Substitutions in a nanobody designed against a Muribaculaceae CBS domain-containing protein

The target was a CBS domain-containing protein from Muribaculaceae, possibly a single domain of it.

Target sequence: MIPTHMDAIHISTARRIMEENEFSVSFLTAAGEIRHIDRAVSLRYDYLTGTRNIKCLFDDRPPNIRRIRDVFIYEINDIEVYI

Starting nanobody (VHH), numbered sequentially along the chain: QVKLEESGGGLVQAGGSLRLSCAASERTPHVRLMAWFRQAPGAEREFVAVILRNRDATYYADSVKGRFTISRDNAKVTVYLQMNNLKREDTAVYFCAVIGVRRGRKSRIREVYWGQGTQVTVSS

This is the structural model for those sequences.
């Protein structure tokens, strides 16, 4: 029997993934919008504020940098994140 | 489409308390986050509080930390906001939001479902 499901990952695991890999991410903004980035890399994490700079990568346009708050992340690599 | 219904708003004196509720009227896809936002007249909507499906994972705007508590019902898509020690600055329309994810034809579909809003008015 082949396992066919993955329920969720803890935020500590999500942080490790972001620190070591290219990843996809979905998050809520402070304005109440939801965003999904297919390809991103983590640049800097500020543990005092809980914020992270990510570099968003695109095939058809220049990359950009966003600052996001880790507690607003709800998926990494399409897997639900819990705290 | 999922619809959310807020209740529990009203008029309250400064220092008082209110408890807001928000419930889905229909089936909600796989819920990721539940949150409260508020909008005062002439201002942009602002974040108040968020709770992940794990009931212990909460985060609050600095302006409400220590006074407001977000919580959820374990059995259904219902989110609450307990508001204590209310101040005039808390006067606003409060909106609940639910972030859900469902499977689309080619990719996941990520949606925010909003309630209609409930008025909270804090008098002196």
């Amino acid at each position: 029997m082949i396992p066919t499901h993955m329920d969720a990952i803890h935020i500590s695991t999500a942080r490790r993934i972001m620190e070591e890999n290219e990843f996809s991410v979905s998050f809520l903004t402070a304005a109440g919008e939801i965003r999904h980035i297919d390809r991103a890399v983590s640049l800097r994490y500020d543990y005092l504020t809980g914020t992270r700079n990510i570099k968003c990568l695109f095939d058809d346009r220049p990359p950009n940098i966003r600052r996001i708050r880790d507690v607003f992340i709800y998926e990494i690599n399409d897997i639900e994140v819990y705290i | 489409q999922v619809k959310l219904e807020e209740s529990g708003g009203g008029l309250v004196q400064a220092g008082g308390s209110l408890r807001l509720s928000c419930a889905a009227s229909e089936r909600t896809p796989h819920v990721r986050l539940m949150a409260w936002f508020r909008q005062a007249p002439g201002a942009e909507r602002e974040f108040v509080a968020v709770i992940l499906r794990n009931r212990d994972a909460t985060y609050y705007a600095d302006s409400v930390k220590g006074r407001f508590t977000i919580s959820r019902d374990n059995a259904k898509v219902t989110v609450y906001l307990q508001m204590n020690n209310l101040k005039r600055e808390d006067t606003a329309v409060y909106f609940c939001a639910v972030i859900g994810v469902r499977r689309g034809r080619k990719s996941r579909i990520r949606e925010v479902y909003w309630g209609q809003g409930t008025q909270v008015t804090v008098s002196s």

Binding was never measured, and all structures and effects described here were computed by a structure prediction model.

For the L33N mutant, the prediction was a large drop in binding. In the parent (the best design so far, initially the starting sequence), Leu33 of CDR1 lay against Leu28 and Tyr74 of the target. With asparagine there, the complex could not be placed reliably. A polar amide is costly to bury against aliphatic and aromatic groups, which probably made it a poor match for this surface.

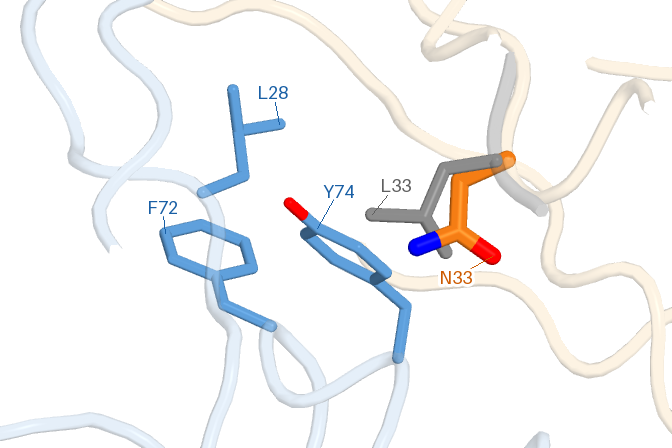
L33N overlaid on the earlier design's pose, with the old side chain in gray, the new one in orange and target Leu28, Phe72 and Tyr74 in blue. These views use one predicted model apiece and draw its polar contacts as dashes; some don't hold up in repeat predictions, and the text doesn't count them.

Carrying V101W in CDR3, the binder was predicted to bind worse than the parent. Val101 had only grazed target Tyr74 and Glu75, and the much larger tryptophan found no lasting contact. Elsewhere, binder Arg32, Phe37 and Ala57 lost their packing against target Tyr74, Leu28 and Ile83, respectively, while binder Asn54, Tyr59 and Trp114 gained packing against Tyr82, Ile83 and Ile34. The indole seemed to disturb the interface without adding anything of its own.

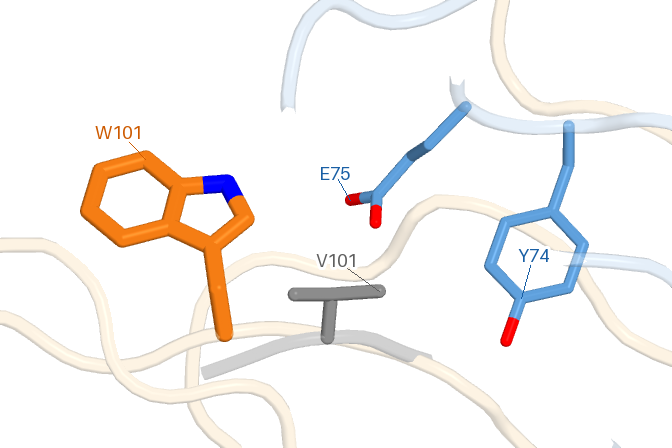
V101W, shown with target Tyr74 and Glu75.

Given I99F, the model expected diminished binding. Ile99 of CDR3 had rested against Leu28, Ile34 and Tyr74, all in strands of the target, whereas phenylalanine reached only Tyr74. The pose shifted, and binder Arg32 gave up its packing on Tyr74 and Glu80 and its salt bridge to Glu75, instead meeting Ile83 and the backbone of Ile73 and Val81. A flat, rigid ring apparently fitted this hydrophobic patch less well than a branched aliphatic chain.

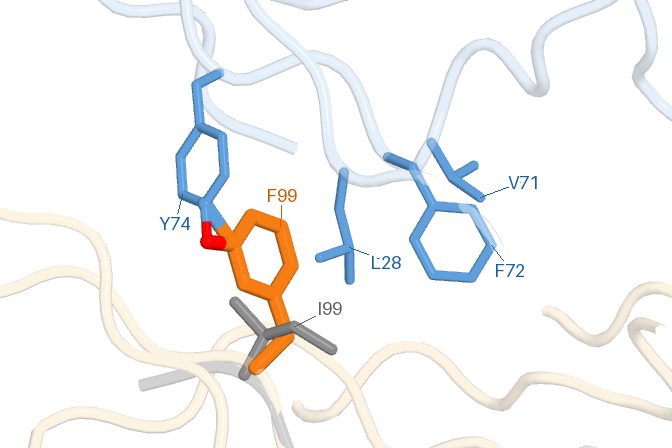
I99F with target Leu28, Val71, Phe72 and Tyr74, the old binder superposed on the new pose.

With R32Y, predicted binding weakened. Arg32 of CDR1 had packed against target Tyr74 and Glu80 and formed salt bridges with Glu75 and Glu80. Tyrosine instead hydrogen-bonded to the backbone of Val81 and Ile83 and lay against Tyr82 and Ile83. In the shifted pose, binder Leu33 left Leu28 and Tyr74 for Phe72, and binder Arg53 lost its salt bridge to Glu80. The new contacts may not have made up for removing a positive charge beside an acidic part of the target.

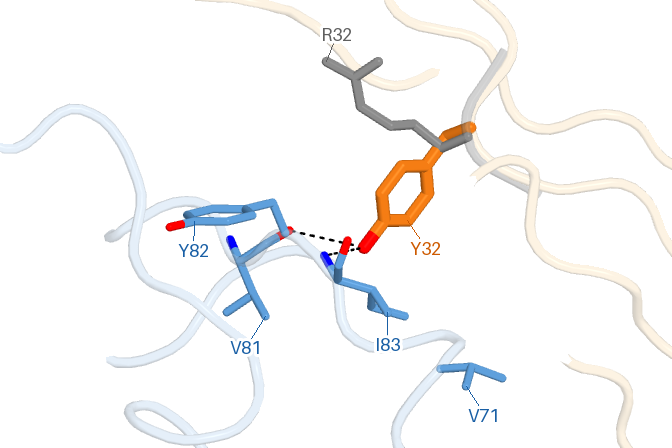
R32Y with target Val71, Val81, Tyr82 and Ile83, the old binder superposed on the new pose.

The E111I mutant, modelled against the target, showed a large loss in affinity. Glu111 of CDR3 had made only marginal contact with target Ile34, yet no dependable pose emerged once it became isoleucine. So light a contact did not explain the result. The glutamate may have supported the conformation of the loop.

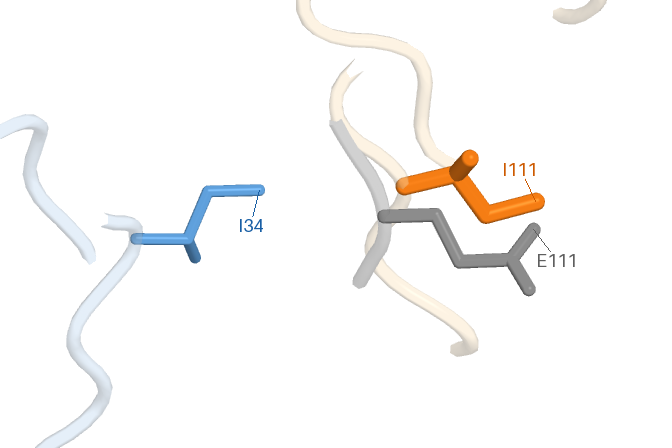
E111I, shown with target Ile34.

Relative to the parent, R110W was predicted to bind far better. Arg110 of CDR3 had hydrogen-bonded to target Ser26, packed against His36 and formed salt bridges with Glu75 and Asp78. Tryptophan lay against Tyr74, Glu75 and Glu80 and hydrogen-bonded to Glu75. The pose shifted: binder Arg32 traded its salt bridges for hydrogen bonds to the backbone of Ile73 and Val81, and binder Leu33 came against Phe72. An indole offers both a broad packing face and an NH donor, which plausibly suited a site where a tyrosine adjoins glutamates. This mutant became the new parent.

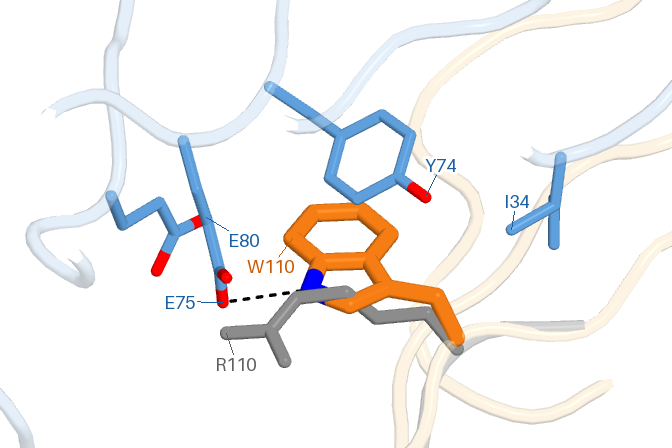
R110W with target Ile34, Tyr74, Glu75 and Glu80, the old binder superposed on the new pose.

For A57V in CDR2, the prediction was reduced binding. Ala57 had no persistent contact with the target in the new parent, and valine made none either, so the contacts offered no explanation. A β-branched residue might have been less compatible with the local structure of the nanobody.

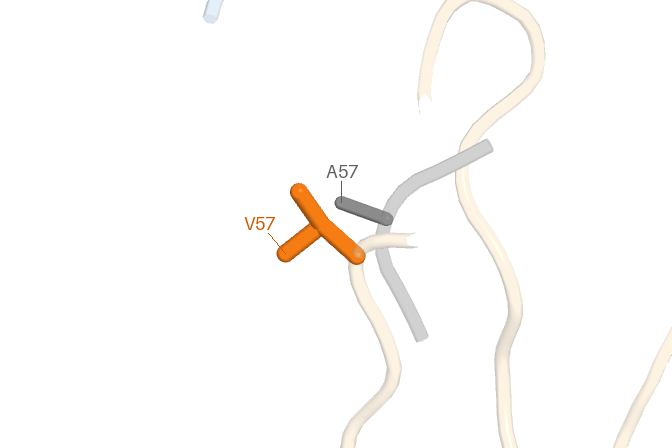
A57V, with no target residue near enough to be drawn.

Carrying V101R, the binder was expected to bind less well than the parent. Val101 made no stable contact in this pose, while arginine formed a salt bridge with target Glu80. At the same time, binder Arg108 lost its salt bridge to Glu75 and its hydrogen bond to the backbone of Asp78. Both tryptophan and arginine had now fared worse than valine, suggesting that this CDR3 position preferred a compact side chain even when a longer one could reach a complementary charge.

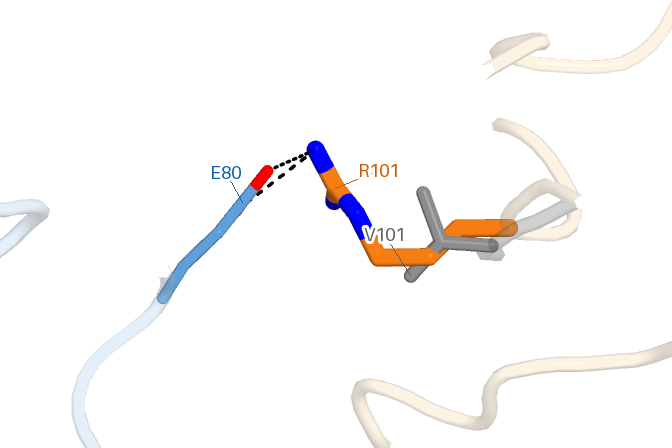
V101R, shown with target Glu80.

Given V112L, the model anticipated weaker binding. Val112 of CDR3 packed against target Ile34, and leucine did the same, so the loss could not be traced to a change of partner. The shorter valine, which favors extended backbone conformations, may simply have fitted the base of the loop better.

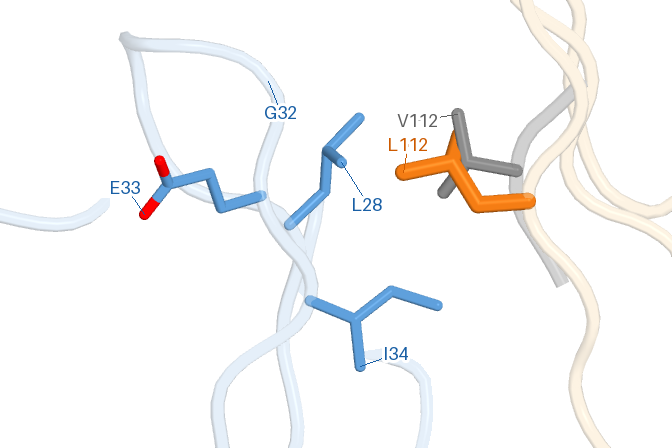
V112L, shown with target Leu28, Gly32, Glu33 and Ile34.

With R103P, computed binding declined. Neither residue held a contact with the target at this CDR3 position, but other parts of the loop changed. Binder Arg108 moved from Glu75 and the Asp78 backbone to a salt bridge with Glu80, and binder Trp110 lost its hydrogen bond to Glu75. Proline restricts the backbone and removes a positive charge here, and either effect could have altered how the loop met the target.

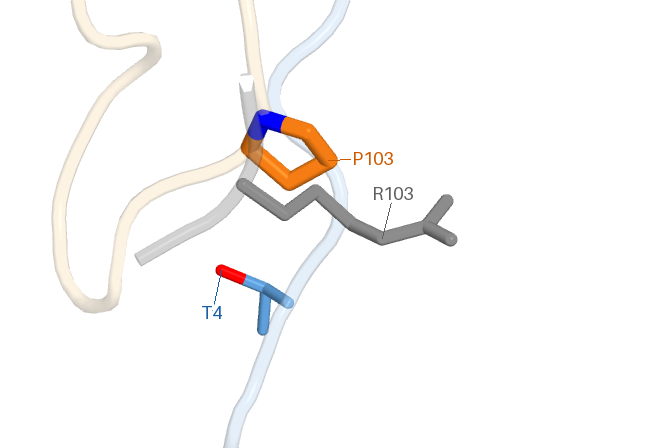
R103P, shown with target Thr4.

The Y59K mutant, evaluated against the target, showed a predicted loss in affinity. Tyr59 of CDR2 lay against Val71 in a helical segment of the target. Lysine kept that contact, but framework Phe47 of the binder no longer packed against target Ala30. A flexible, charged chain was probably a poorer cover for this nonpolar spot than an aromatic ring.

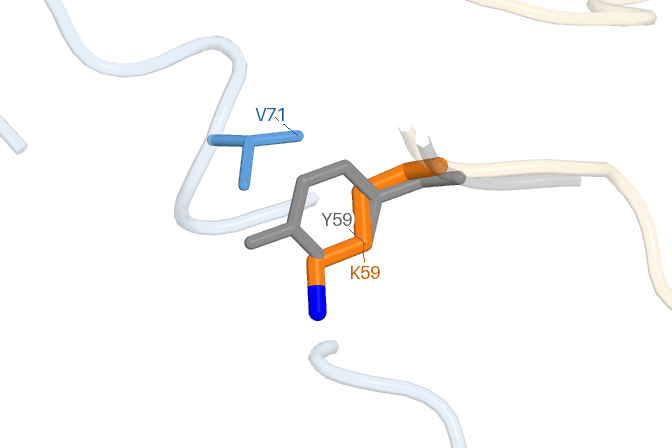
Y59K, shown with target Val71.

Compared with the parent, L33I was modelled as binding far worse. Leu33 packed against target Phe72, whereas its isomer maintained no contact with the target. The neighboring binder Arg32 also lost its packing on Tyr74 and its hydrogen bonds to the backbone of Ile73 and Val81, forming a salt bridge with Glu80 instead. Together with L33N, this implied that the position needed the shape of leucine as well as its hydrophobicity. Branching next to the backbone may have unsettled this part of CDR1.

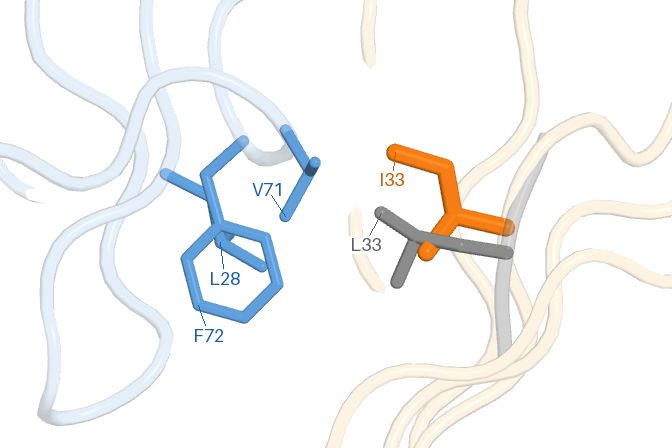
L33I, shown with target Leu28, Val71 and Phe72.

For R32I, the prediction was a sharp fall in binding. Arg32 had hydrogen-bonded to the backbone of target Ile73 and Val81 and packed against Tyr74. Isoleucine, which is shorter and has no side-chain donor, merely brushed Tyr74. Binder Arg108 again switched from Glu75 and Asp78 to Glu80. Since tyrosine had made backbone hydrogen bonds here and still fared worse, the site seemed to call for a long, positively charged donor.

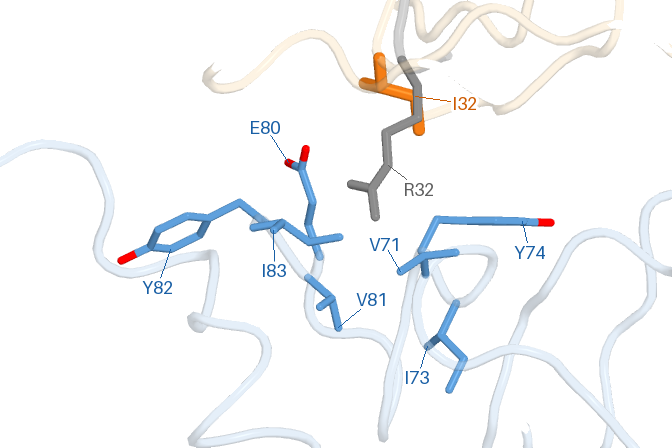
R32I, shown with target Val71, Ile73, Tyr74, Glu80, Val81, Tyr82 and Ile83.

Carrying I99L, the binder was predicted to bind better than the parent. In the pose adopted after R110W, Ile99 packed only against target Leu28, while leucine reached Leu28, Ile34 and Tyr74. Binder Leu33 gained packing on Leu28 and binder Phe37 on Phe72, although Arg32 lost its packing on Tyr74. Branching one carbon farther from the backbone apparently let leucine fill the patch more fully, without the rigid bulk of the phenylalanine tried earlier. The substitution was carried forward, making the R110W/I99L design the parent.

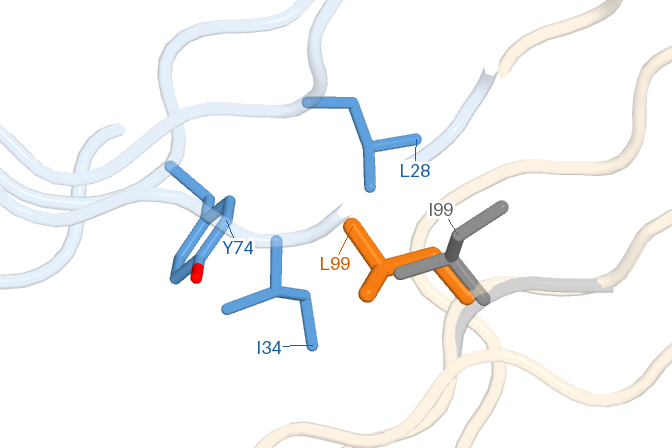
I99L, shown with target Leu28, Ile34 and Tyr74.

Given K106M, the model expected essentially unaltered binding. Lys106 of CDR3 had no lasting contact, and methionine packed against Ile2 near the N terminus of the target. This peripheral hydrophobic contact seemed to be worth little, and the parent was retained.

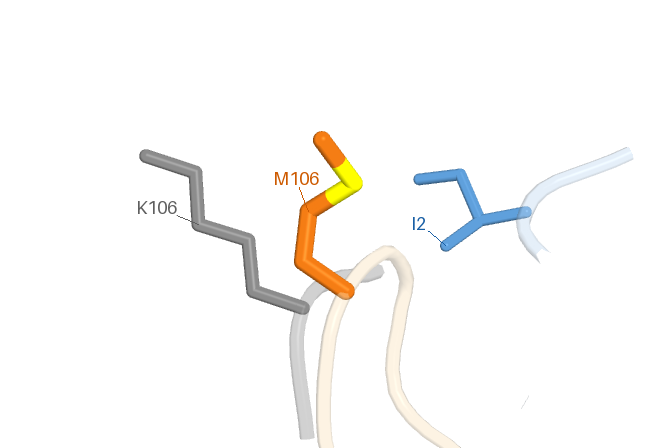
K106M, shown with target Ile2.

With R103K, predicted binding held about steady. Neither arginine nor lysine engaged the target consistently. Unlike proline, lysine preserved both the charge and the backbone freedom at this position, which may be why it was tolerated. The substitution was not kept.

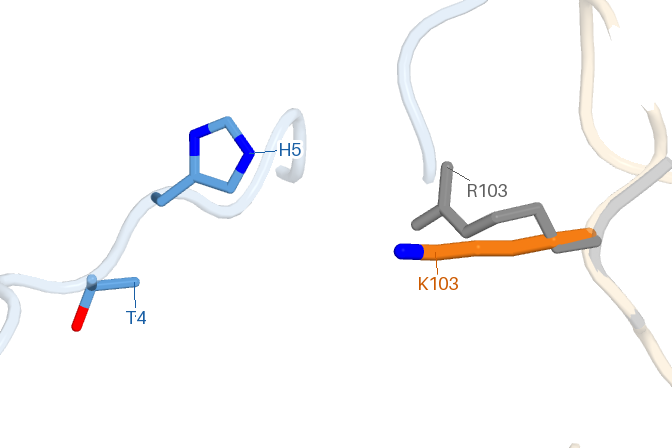
R103K, shown with target Thr4 and His5.

The R32K mutant, modelled with the target, showed no appreciable change in affinity. Arg32 hydrogen-bonded to the backbone of target Ile73 and Val81. Lysine kept the bond to Val81 and replaced the other with a salt bridge to Glu80. This supported the inference from the tyrosine and isoleucine mutants that length and positive charge mattered here. The parent stayed as it was.

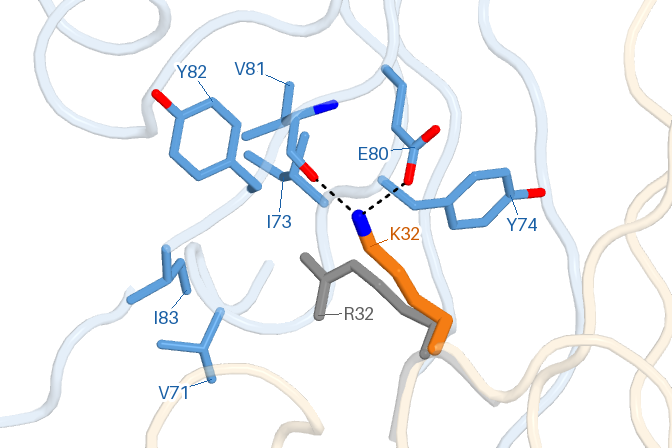
R32K, shown with target Val71, Ile73, Tyr74, Glu80, Val81, Tyr82 and Ile83.

Against the parent, R108T was predicted to bind about equally well. Arg108 of CDR3 had formed a salt bridge with target Glu75 and a hydrogen bond to the backbone of Asp78. Threonine only skimmed Glu75, while binder Arg103 gained a salt bridge to Glu80, perhaps in compensation. The Arg108 contacts thus appeared dispensable, so their loss alone was unlikely to explain the results for V101R, R103P or R32I. Arginine was retained.

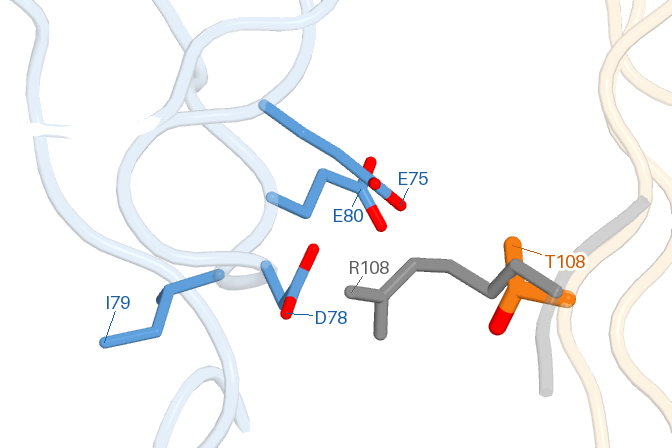
R108T, shown with target Glu75, Asp78, Ile79 and Glu80.

The best design overall combined R110W and I99L. It was predicted to bind far better than the starting nanobody, with a confidently modelled interface.

Final sequence: QVKLEESGGGLVQAGGSLRLSCAASERTPHVRLMAWFRQAPGAEREFVAVILRNRDATYYADSVKGRFTISRDNAKVTVYLQMNNLKREDTAVYFCAVLGVRRGRKSRIWEVYWGQGTQVTVSS

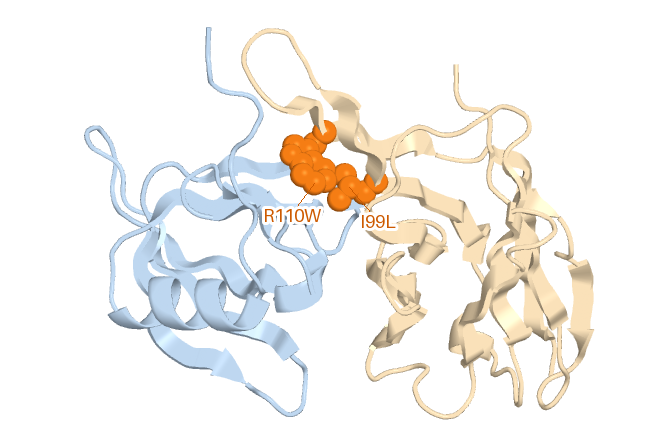
The whole final complex, with the target in pale blue, the binder in pale orange and the side chains that differ from the start as orange spheres.

Taken together, the predictions favored a binder that closely covered the hydrophobic surface formed by target Leu28, Ile34, Val71, Phe72 and Tyr74. The preferred binder residues were leucine at 33 against Leu28 and Phe72, leucine at 99 against Leu28, Ile34 and Tyr74, valine at 112 against Ile34, and tyrosine at 59 against Val71. Framework Phe37 and Phe47 and CDR2 Val50 also surrounded target Phe72, while Leu52 and Asn54 met Ile83, although these binder positions were not varied.

At the acidic edge of the site, the predictions favored tryptophan at binder position 110, packing against target Tyr74, Glu75 and Glu80 and hydrogen-bonding to Glu75. They also favored arginine or lysine at 32, able to reach the backbone of target Val81. Salt bridges alone were a poor guide, since the largest gain came with the loss of several and the one added at position 101 accompanied weaker predicted binding. Positions 103, 106 and 108 tolerated lysine, methionine and threonine, respectively, without benefit.

The predictions argued against a polar or β-branched residue at binder position 33, an uncharged residue at 32, phenylalanine at 99, lysine at 59, larger side chains at 57, 101 and 112, and proline at 103. They also favored keeping Glu111, whose replacement by isoleucine was very costly despite its minimal contact with the target.